# Interface mutations in a minibinder against a Death-on-curing family protein

The target is a bacterial Death-on-curing family protein.

Target sequence: MKWIDRRVLLLLQEESLAEQGGASGLRDEGLLDSALARPLNVSLYEQPDAARLAPAYGLGLAKNHAFVDANKRVAFLAVGFFLAIIGYRLRAKQSDATLVML

Starting minibinder sequence: PTNREKQSNFIDGLINEPDETEKFFEDRLKKAGLNEDYIELIARVAILLKAVDAGASDAVLRKAVRDVKKDNTKLLNFLLN

All structures and effects described here are computed predictions, and none has been tested in an experiment.

## Binder helices 1 to 3

The first variant carries Glu22→Ile in binder helix 2, where the glutamate rests against target Pro55. Predicted binding is flat versus the starting design. The isoleucine keeps that contact and also reaches target Arg52, but a more hydrophobic side chain seems to offer little here. Glu22 stays.

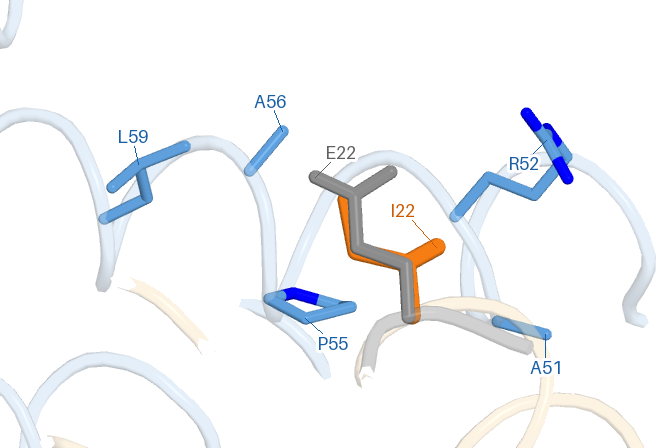
Glu22→Ile near target Arg52 and Pro55, with the old side chain in gray, the new one in orange and target residues in blue. Each close-up shows one of several predicted models, with close polar atoms joined by dashes; some don't hold up in repeat predictions, and the text doesn't count them.

The next variant combines Asp12→Gln in helix 1 with Val52→Asn in helix 3. Asp12 forms a salt bridge with target Lys72, and Val52 lies against target Asp5. This variant is predicted to be a far worse binder than the starting design. Gln12 holds Lys72 by a hydrogen bond only, Asn52 merely grazes target Asp5 and Arg7, and binder Ser8 loses its own hydrogen bond to Lys72. The missing charge pair, the looser packing or both could be responsible, and neither mutation is kept.

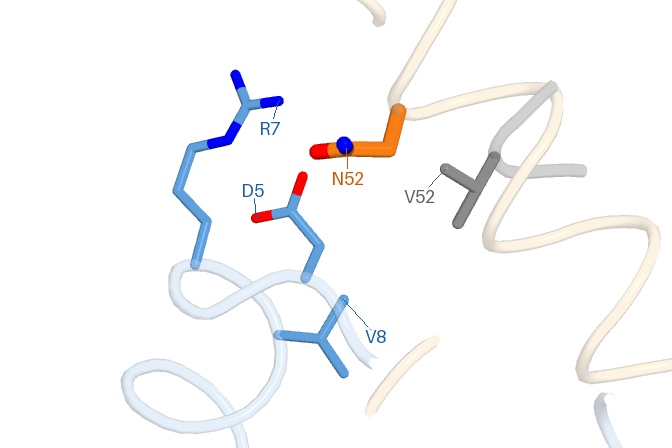
Val52→Asn beside target Asp5, Arg7 and Val8.

Phe10→Leu replaces a helix 1 ring that sits on target Val79. With this mutation, modelled binding worsens. The leucine still touches Val79, so the contacts do not explain the drop, although a smaller side chain may cover this nonpolar surface less fully. Phe10 is retained.

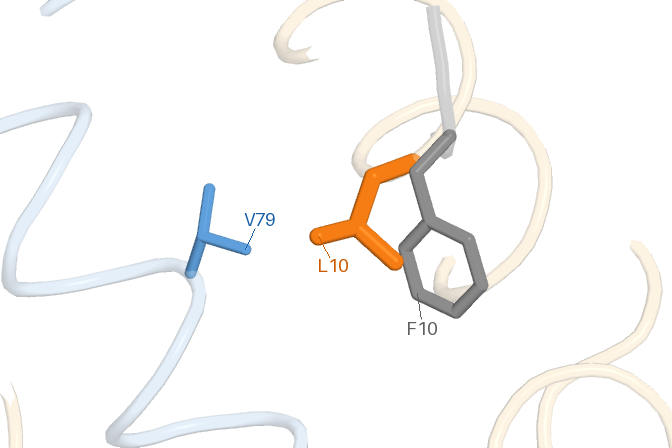
Phe10→Leu at target Val79, with the old binder laid onto the new pose.

Ile11→Glu alters the adjacent residue, which nestles among target Lys72, Ala75 and Phe76. Versus the starting design, still the best design so far, this variant is predicted to be much the weaker binder. The glutamate finds no stable partner, and binder Gln7, Ser8 and Leu14 lose contacts too. A charge in this largely nonpolar site probably unsettles the seating of helix 1.

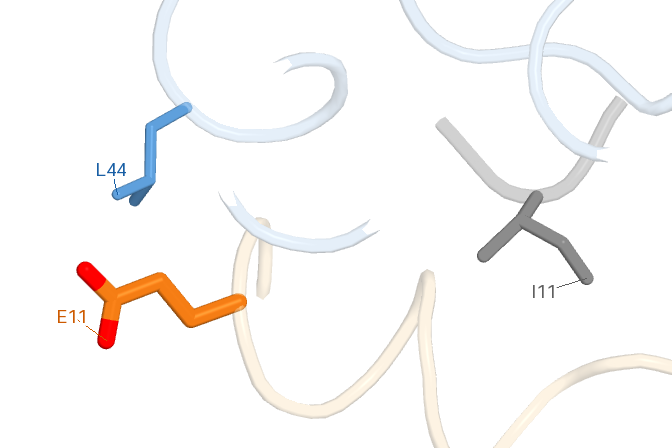
Ile11→Glu with target Leu44 drawn and the old binder superposed on the new pose.

Glu26→Arg reverses the charge of a helix 2 residue that touches target Ala51. Relative to the starting design, the mutation is expected to make a better binder. The arginine keeps the Ala51 contact and forms a salt bridge with target Asp49, while binder Glu22 leaves target Pro55 to pair with target Arg52. Better matching of charges along helix 2 is the likely reason. This variant becomes the best design so far, and Arg26 is carried forward.

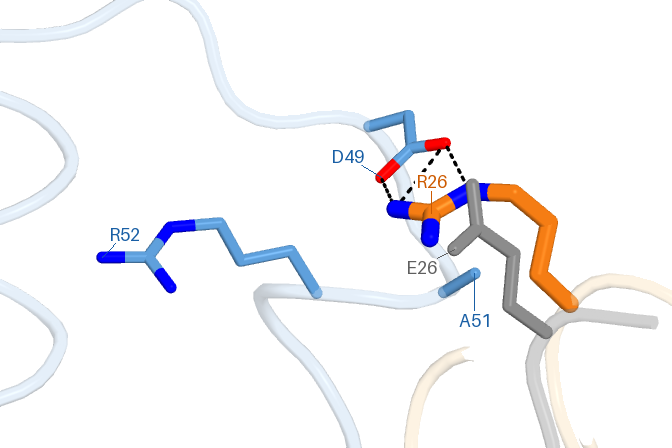
Glu26→Arg alongside target Asp49, Ala51 and Arg52.

## The target surface around Phe76, Val79 and Leu83

Leu75→Phe enlarges a helix 4 residue that only brushes target Leu83. When this mutation is put into the binder, predicted affinity holds. The ring now rests properly against Leu83, and helix 3 gains contacts with target Phe81, Ile85 and Tyr88. The contacts do not show why this added packing brings no benefit, and Leu75 stays.

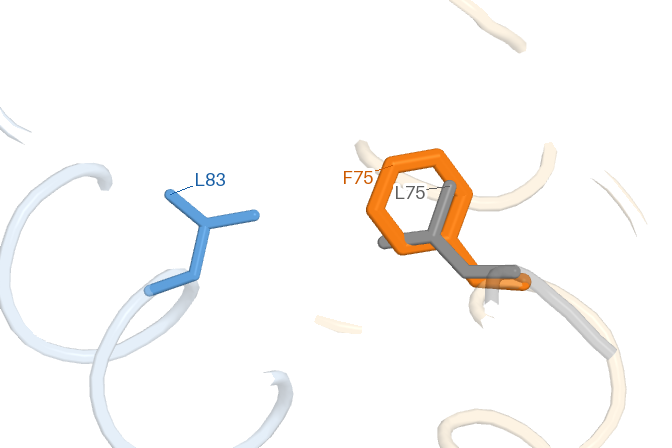
Leu75→Phe next to target Leu83.

In helix 1, Gln7→Leu replaces a residue that hydrogen-bonds to target Arg73 and leans on target Phe76. Computed binding is sharply down versus the best design so far. Leucine preserves the Phe76 contact, but its side chain cannot form hydrogen bonds. The polar amide may be better suited to a position that borders both an aromatic ring and a charged group.

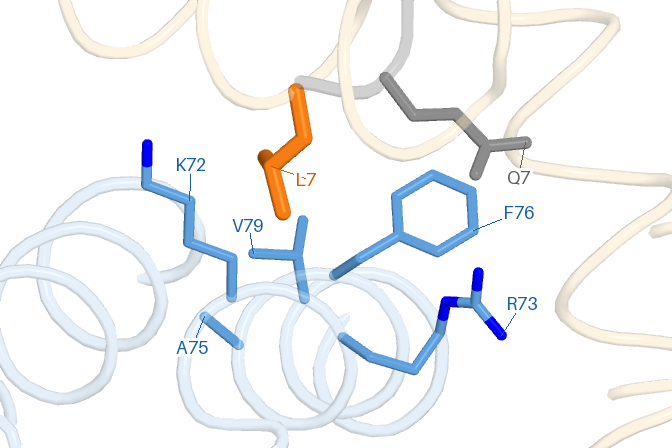
Gln7→Leu near target Lys72, Arg73 and Phe76.

Phe10→Asn and Phe25→Asp together exchange aromatic residues for small polar ones. Phe10 touches target Val79, and Phe25, in helix 2, covers target Ala51, Pro55 and Val79. The variant is modelled as a far worse binder than the best design so far. It cannot be placed reliably on the target, so its contacts are unknown. Loss of hydrophobic packing is a plausible cause, although the share of each mutation cannot be separated.

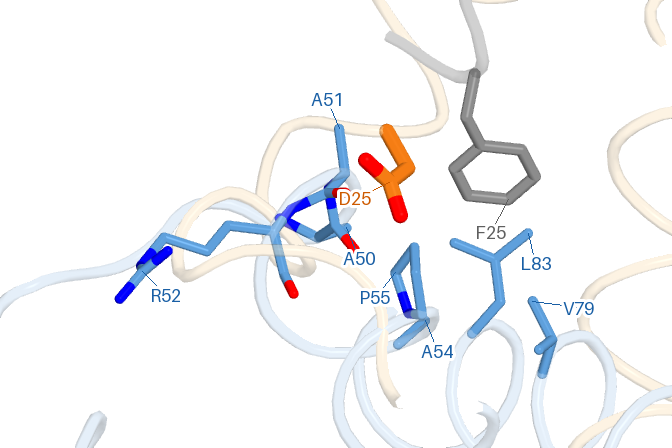
Phe25→Asp among target Ala51, Pro55, Val79 and Leu83, with the variant laid onto the earlier design's pose.

## The start of helix 1 and the loop after helix 2

Ser8→Asp in helix 1 is paired with Leu34→Pro in the loop. Ser8 hydrogen-bonds to target Lys72, whereas Leu34 hardly reaches target Arg91. With these mutations, predicted binding improves. Asp8 forms a salt bridge with target Arg73, Pro34 makes no lasting contact, and binder Ile15, Val68 and Lys69 gain packing. An acid should suit this basic patch, but proline could also help by stiffening the loop, so neither mutation alone can be credited. Both join Arg26 in the best design so far.

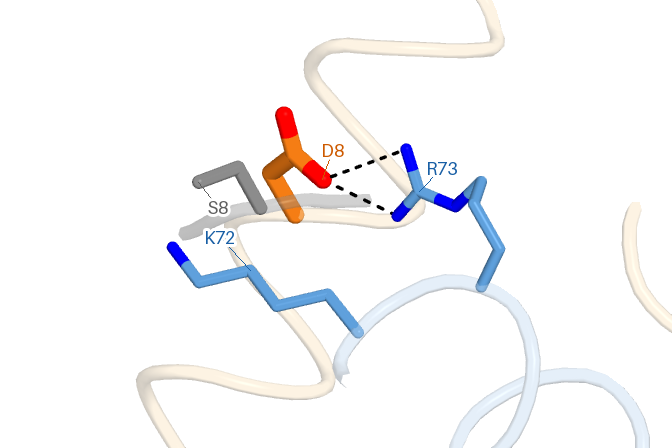
Ser8→Asp beside target Lys72 and Arg73.

On this background, Gln7→Leu is combined with Asp8→Gln. Gln7 now simply rests on target Phe76, and Asp8 pairs with target Arg73. Versus the best design so far, the variant is expected to be the weaker binder. Leu7 stays on Phe76, but Gln8 lacks the salt bridge and only skims target Lys72, and binder Arg4 loses contact with Arg73. Because Gln7→Leu is unfavorable alone in the earlier background, the decline cannot be assigned to the lost charge.

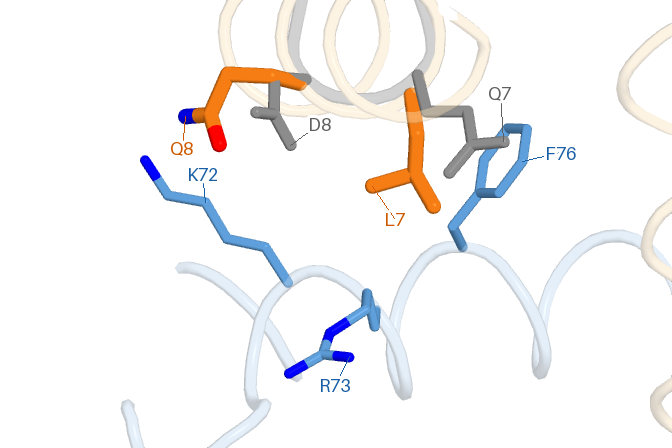
Gln7→Leu and Asp8→Gln with target Lys72, Arg73 and Phe76.

Gln7→Met puts a flexible nonpolar side chain where the glutamine meets target Phe76. Relative to the best design so far, it is predicted to make a poorer binder. Methionine keeps the contact, and binder Phe10 now reaches Phe76 as well, so lost packing is not the explanation. Since methionine is close to glutamine in size, the result suggests that the amide itself matters.

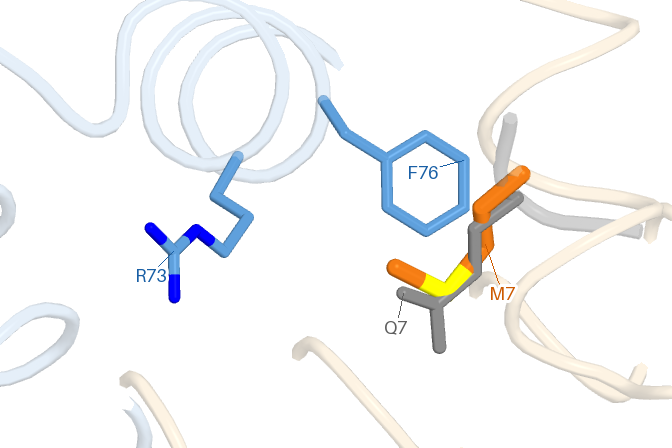
Gln7→Met next to target Arg73 and Phe76.

Gln7→Tyr brings an aromatic ring to the same contact with target Phe76. When it is introduced, modelled affinity falls. The tyrosine also lies against Phe76, but binder Arg4 and Ile15 lose touch with target Arg73 and Lys63, respectively. Leucine, methionine and tyrosine are all more hydrophobic than glutamine, which may be why none matches it. Gln7 remains.

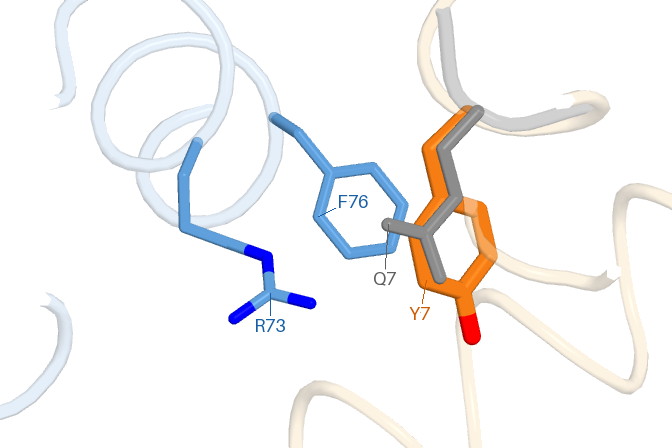
Gln7→Tyr next to target Arg73 and Phe76.

## The middle of helices 1 and 2

Ile11→Tyr is tried together with Arg26→Phe. Ile11 sits among target Lys72, Ala75 and Phe76, while Arg26 pairs with target Asp49 and touches target Ala51. Predicted binding is far down versus the best design so far. Tyr11 gains target Ala62 but gives up Phe76. Phe26 retains only Ala51, and the salt bridge from binder Glu22 to target Arg52 also disappears. A poorer fit at position 11 and the lost charge pairs may both contribute.

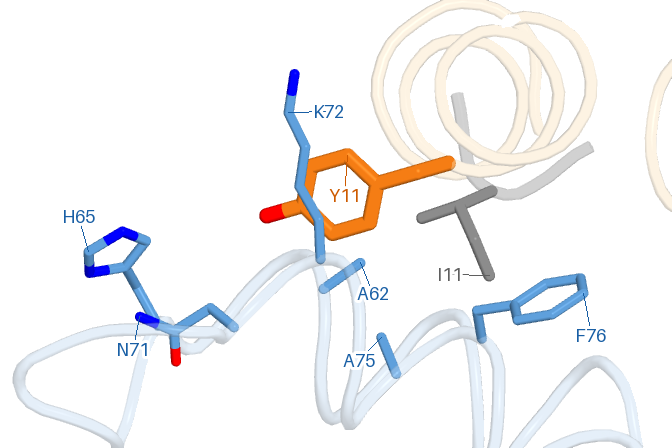
Ile11→Tyr among target Ala62, Lys72, Ala75 and Phe76.

Ile11→Glu is then made in the current background, again replacing the isoleucine that meets target Lys72, Ala75 and Phe76. The variant is computed to be a worse binder than the best design so far. This time the glutamate stays at the interface, touching Lys72 and Phe76 and forming a salt bridge with target Arg73, but binder Leu14 and Ile15 come away from target Leu59. The new charge pair apparently does not repay the lost nonpolar packing.

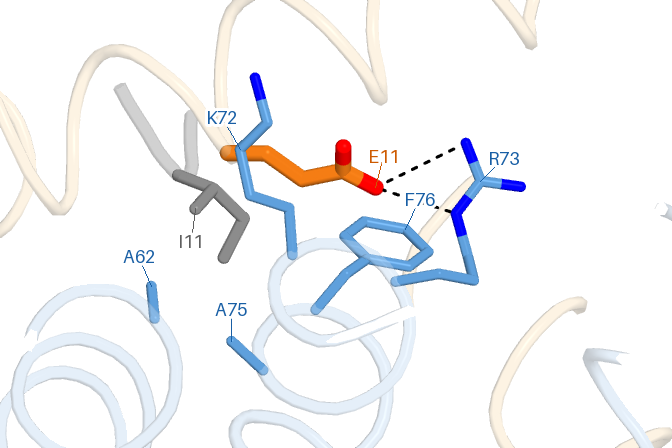
Ile11→Glu near target Lys72, Arg73, Ala75 and Phe76.

Ile11→Trp places a much larger hydrophobic residue in the isoleucine's site at target Lys72, Ala75 and Phe76. Against the best design so far, this variant is predicted to be by far the weaker binder. The tryptophan keeps those partners, extends to target Gly58, Leu59, Ala62 and Val79, and hydrogen-bonds to the Lys72 backbone. However, binder Leu14 loses target Pro55, Gly58 and Leu59. The bulky ring probably displaces its neighbor, so richer contacts at one residue need not mean a better interface. Ile11 is retained.

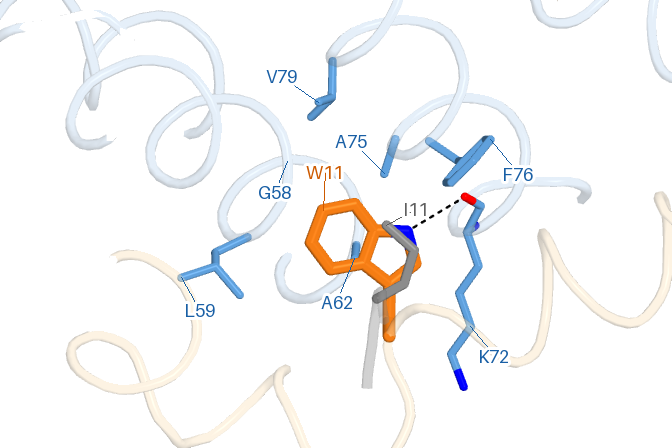
Ile11→Trp amid target Gly58, Leu59, Ala62, Lys72, Ala75, Phe76 and Val79.

Phe25→Asn removes the helix 2 ring that spans target Ala51, Pro55, Val79 and Leu83. Relative to the best design so far, the mutation is expected to make a much poorer binder. The asparagine has no persistent contact with the target and is probably too short and polar for this hydrophobic patch. With binder Phe10 intact, this variant isolates the importance of Phe25, which stays.

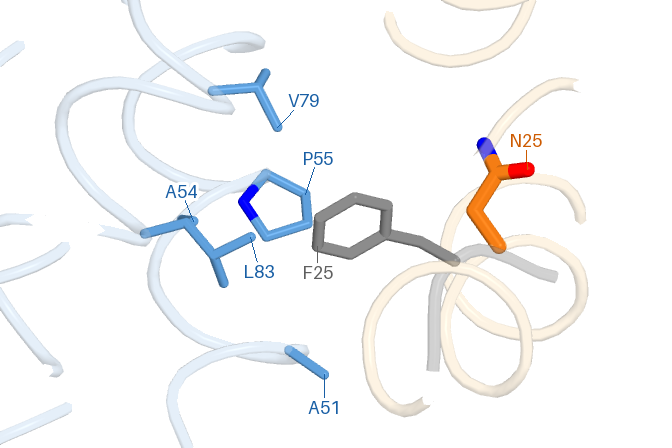
Phe25→Asn facing target Ala51, Ala54, Pro55, Val79 and Leu83.

## Helices 3 and 4 around target Leu77 and Phe81

Asn72→Ile changes a helix 4 residue that lies against target Leu77 and Gly80 and hydrogen-bonds to the Leu77 backbone. With this mutation in the binder, predicted affinity rises. Isoleucine gives up the hydrogen bond but keeps the packing and adds target Phe81. Elsewhere, binder Ala32 gains a backbone hydrogen bond with target Ala92, and binder Asp58 and Lys69 gain packing, while binder Ile15 and Tyr38 lose some. This nonpolar site seems to reward hydrophobic burial more than the hydrogen bond. Ile72 enters the best design so far.

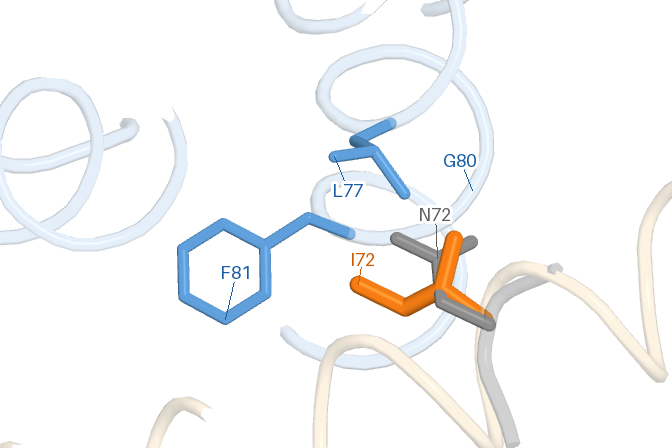
Asn72→Ile against target Leu77, Gly80 and Phe81.

Val45→Leu in helix 3 is combined with Lys69→Tyr in helix 4. Val45 touches target Phe81, Ala84 and Ile85. Lys69 runs along target Leu12, Glu15, Ser16 and Leu77 and forms a salt bridge with target Glu19. Modelled binding is down versus the best design so far. Leu45 trades Ile85 for target Tyr88, while Tyr69 loses Leu12 and holds Glu19 by a hydrogen bond in place of the salt bridge. Binder Ala32 and Tyr38 also lose hydrogen bonds to the target backbone. Either the lost charge or the added bulk could be the cause, and neither mutation is kept.

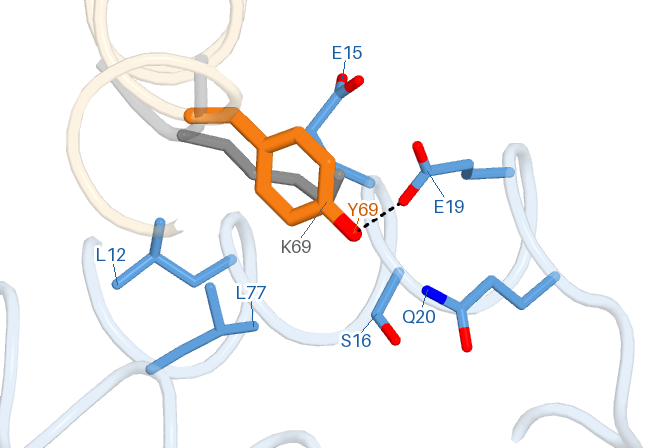
Lys69→Tyr among target Leu12, Glu15, Ser16, Glu19 and Leu77.

## The interface as a whole

The best design overall carries Ser8→Asp, Glu26→Arg, Leu34→Pro and Asn72→Ile. It is predicted to bind far better than the starting design, and its interface is modelled with confidence.

Final sequence: PTNREKQDNFIDGLINEPDETEKFFRDRLKKAGPNEDYIELIARVAILLKAVDAGASDAVLRKAVRDVKKDITKLLNFLLN

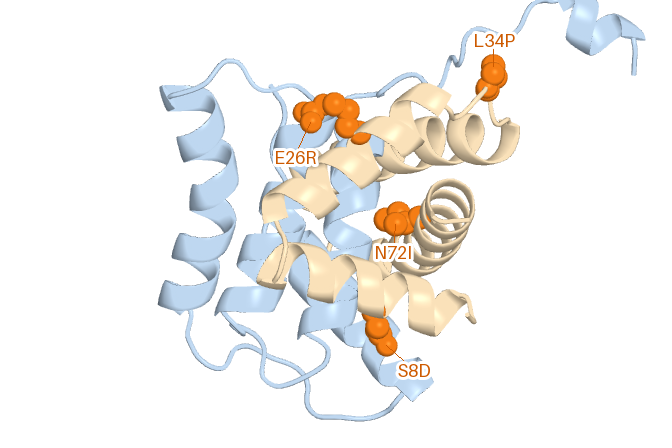
The final complex, with the target in pale blue, the binder in pale orange and the side chains that differ from the start as orange spheres.

The predictions favor a binder with a closely fitted hydrophobic center. This means a medium-sized aliphatic residue, Ile11, against target Ala75 and Phe76; aromatic rings, Phe10 and Phe25, around target Val79; and a nonpolar Ile72 against target Leu77, Gly80 and Phe81. Glutamine is preferred at binder position 7 over every replacement tried.

Around that center, the predictions favor complementary charges, most clearly binder Arg26 opposite target Asp49. Binder Asp12 opposite target Lys72 and binder Lys69 opposite target Glu19 fit the same pattern, but their evidence comes from paired mutations. The same caution applies to binder Asp8, which in the final model touches target Lys72 and no longer forms a salt bridge with target Arg73.

The changes to avoid, according to the predictions, are a negative charge or a large ring at binder position 11, a small polar residue at 25, a smaller side chain at 10 and a more hydrophobic one at 7. Extra nonpolar surface at positions 22 and 75 brings no predicted gain.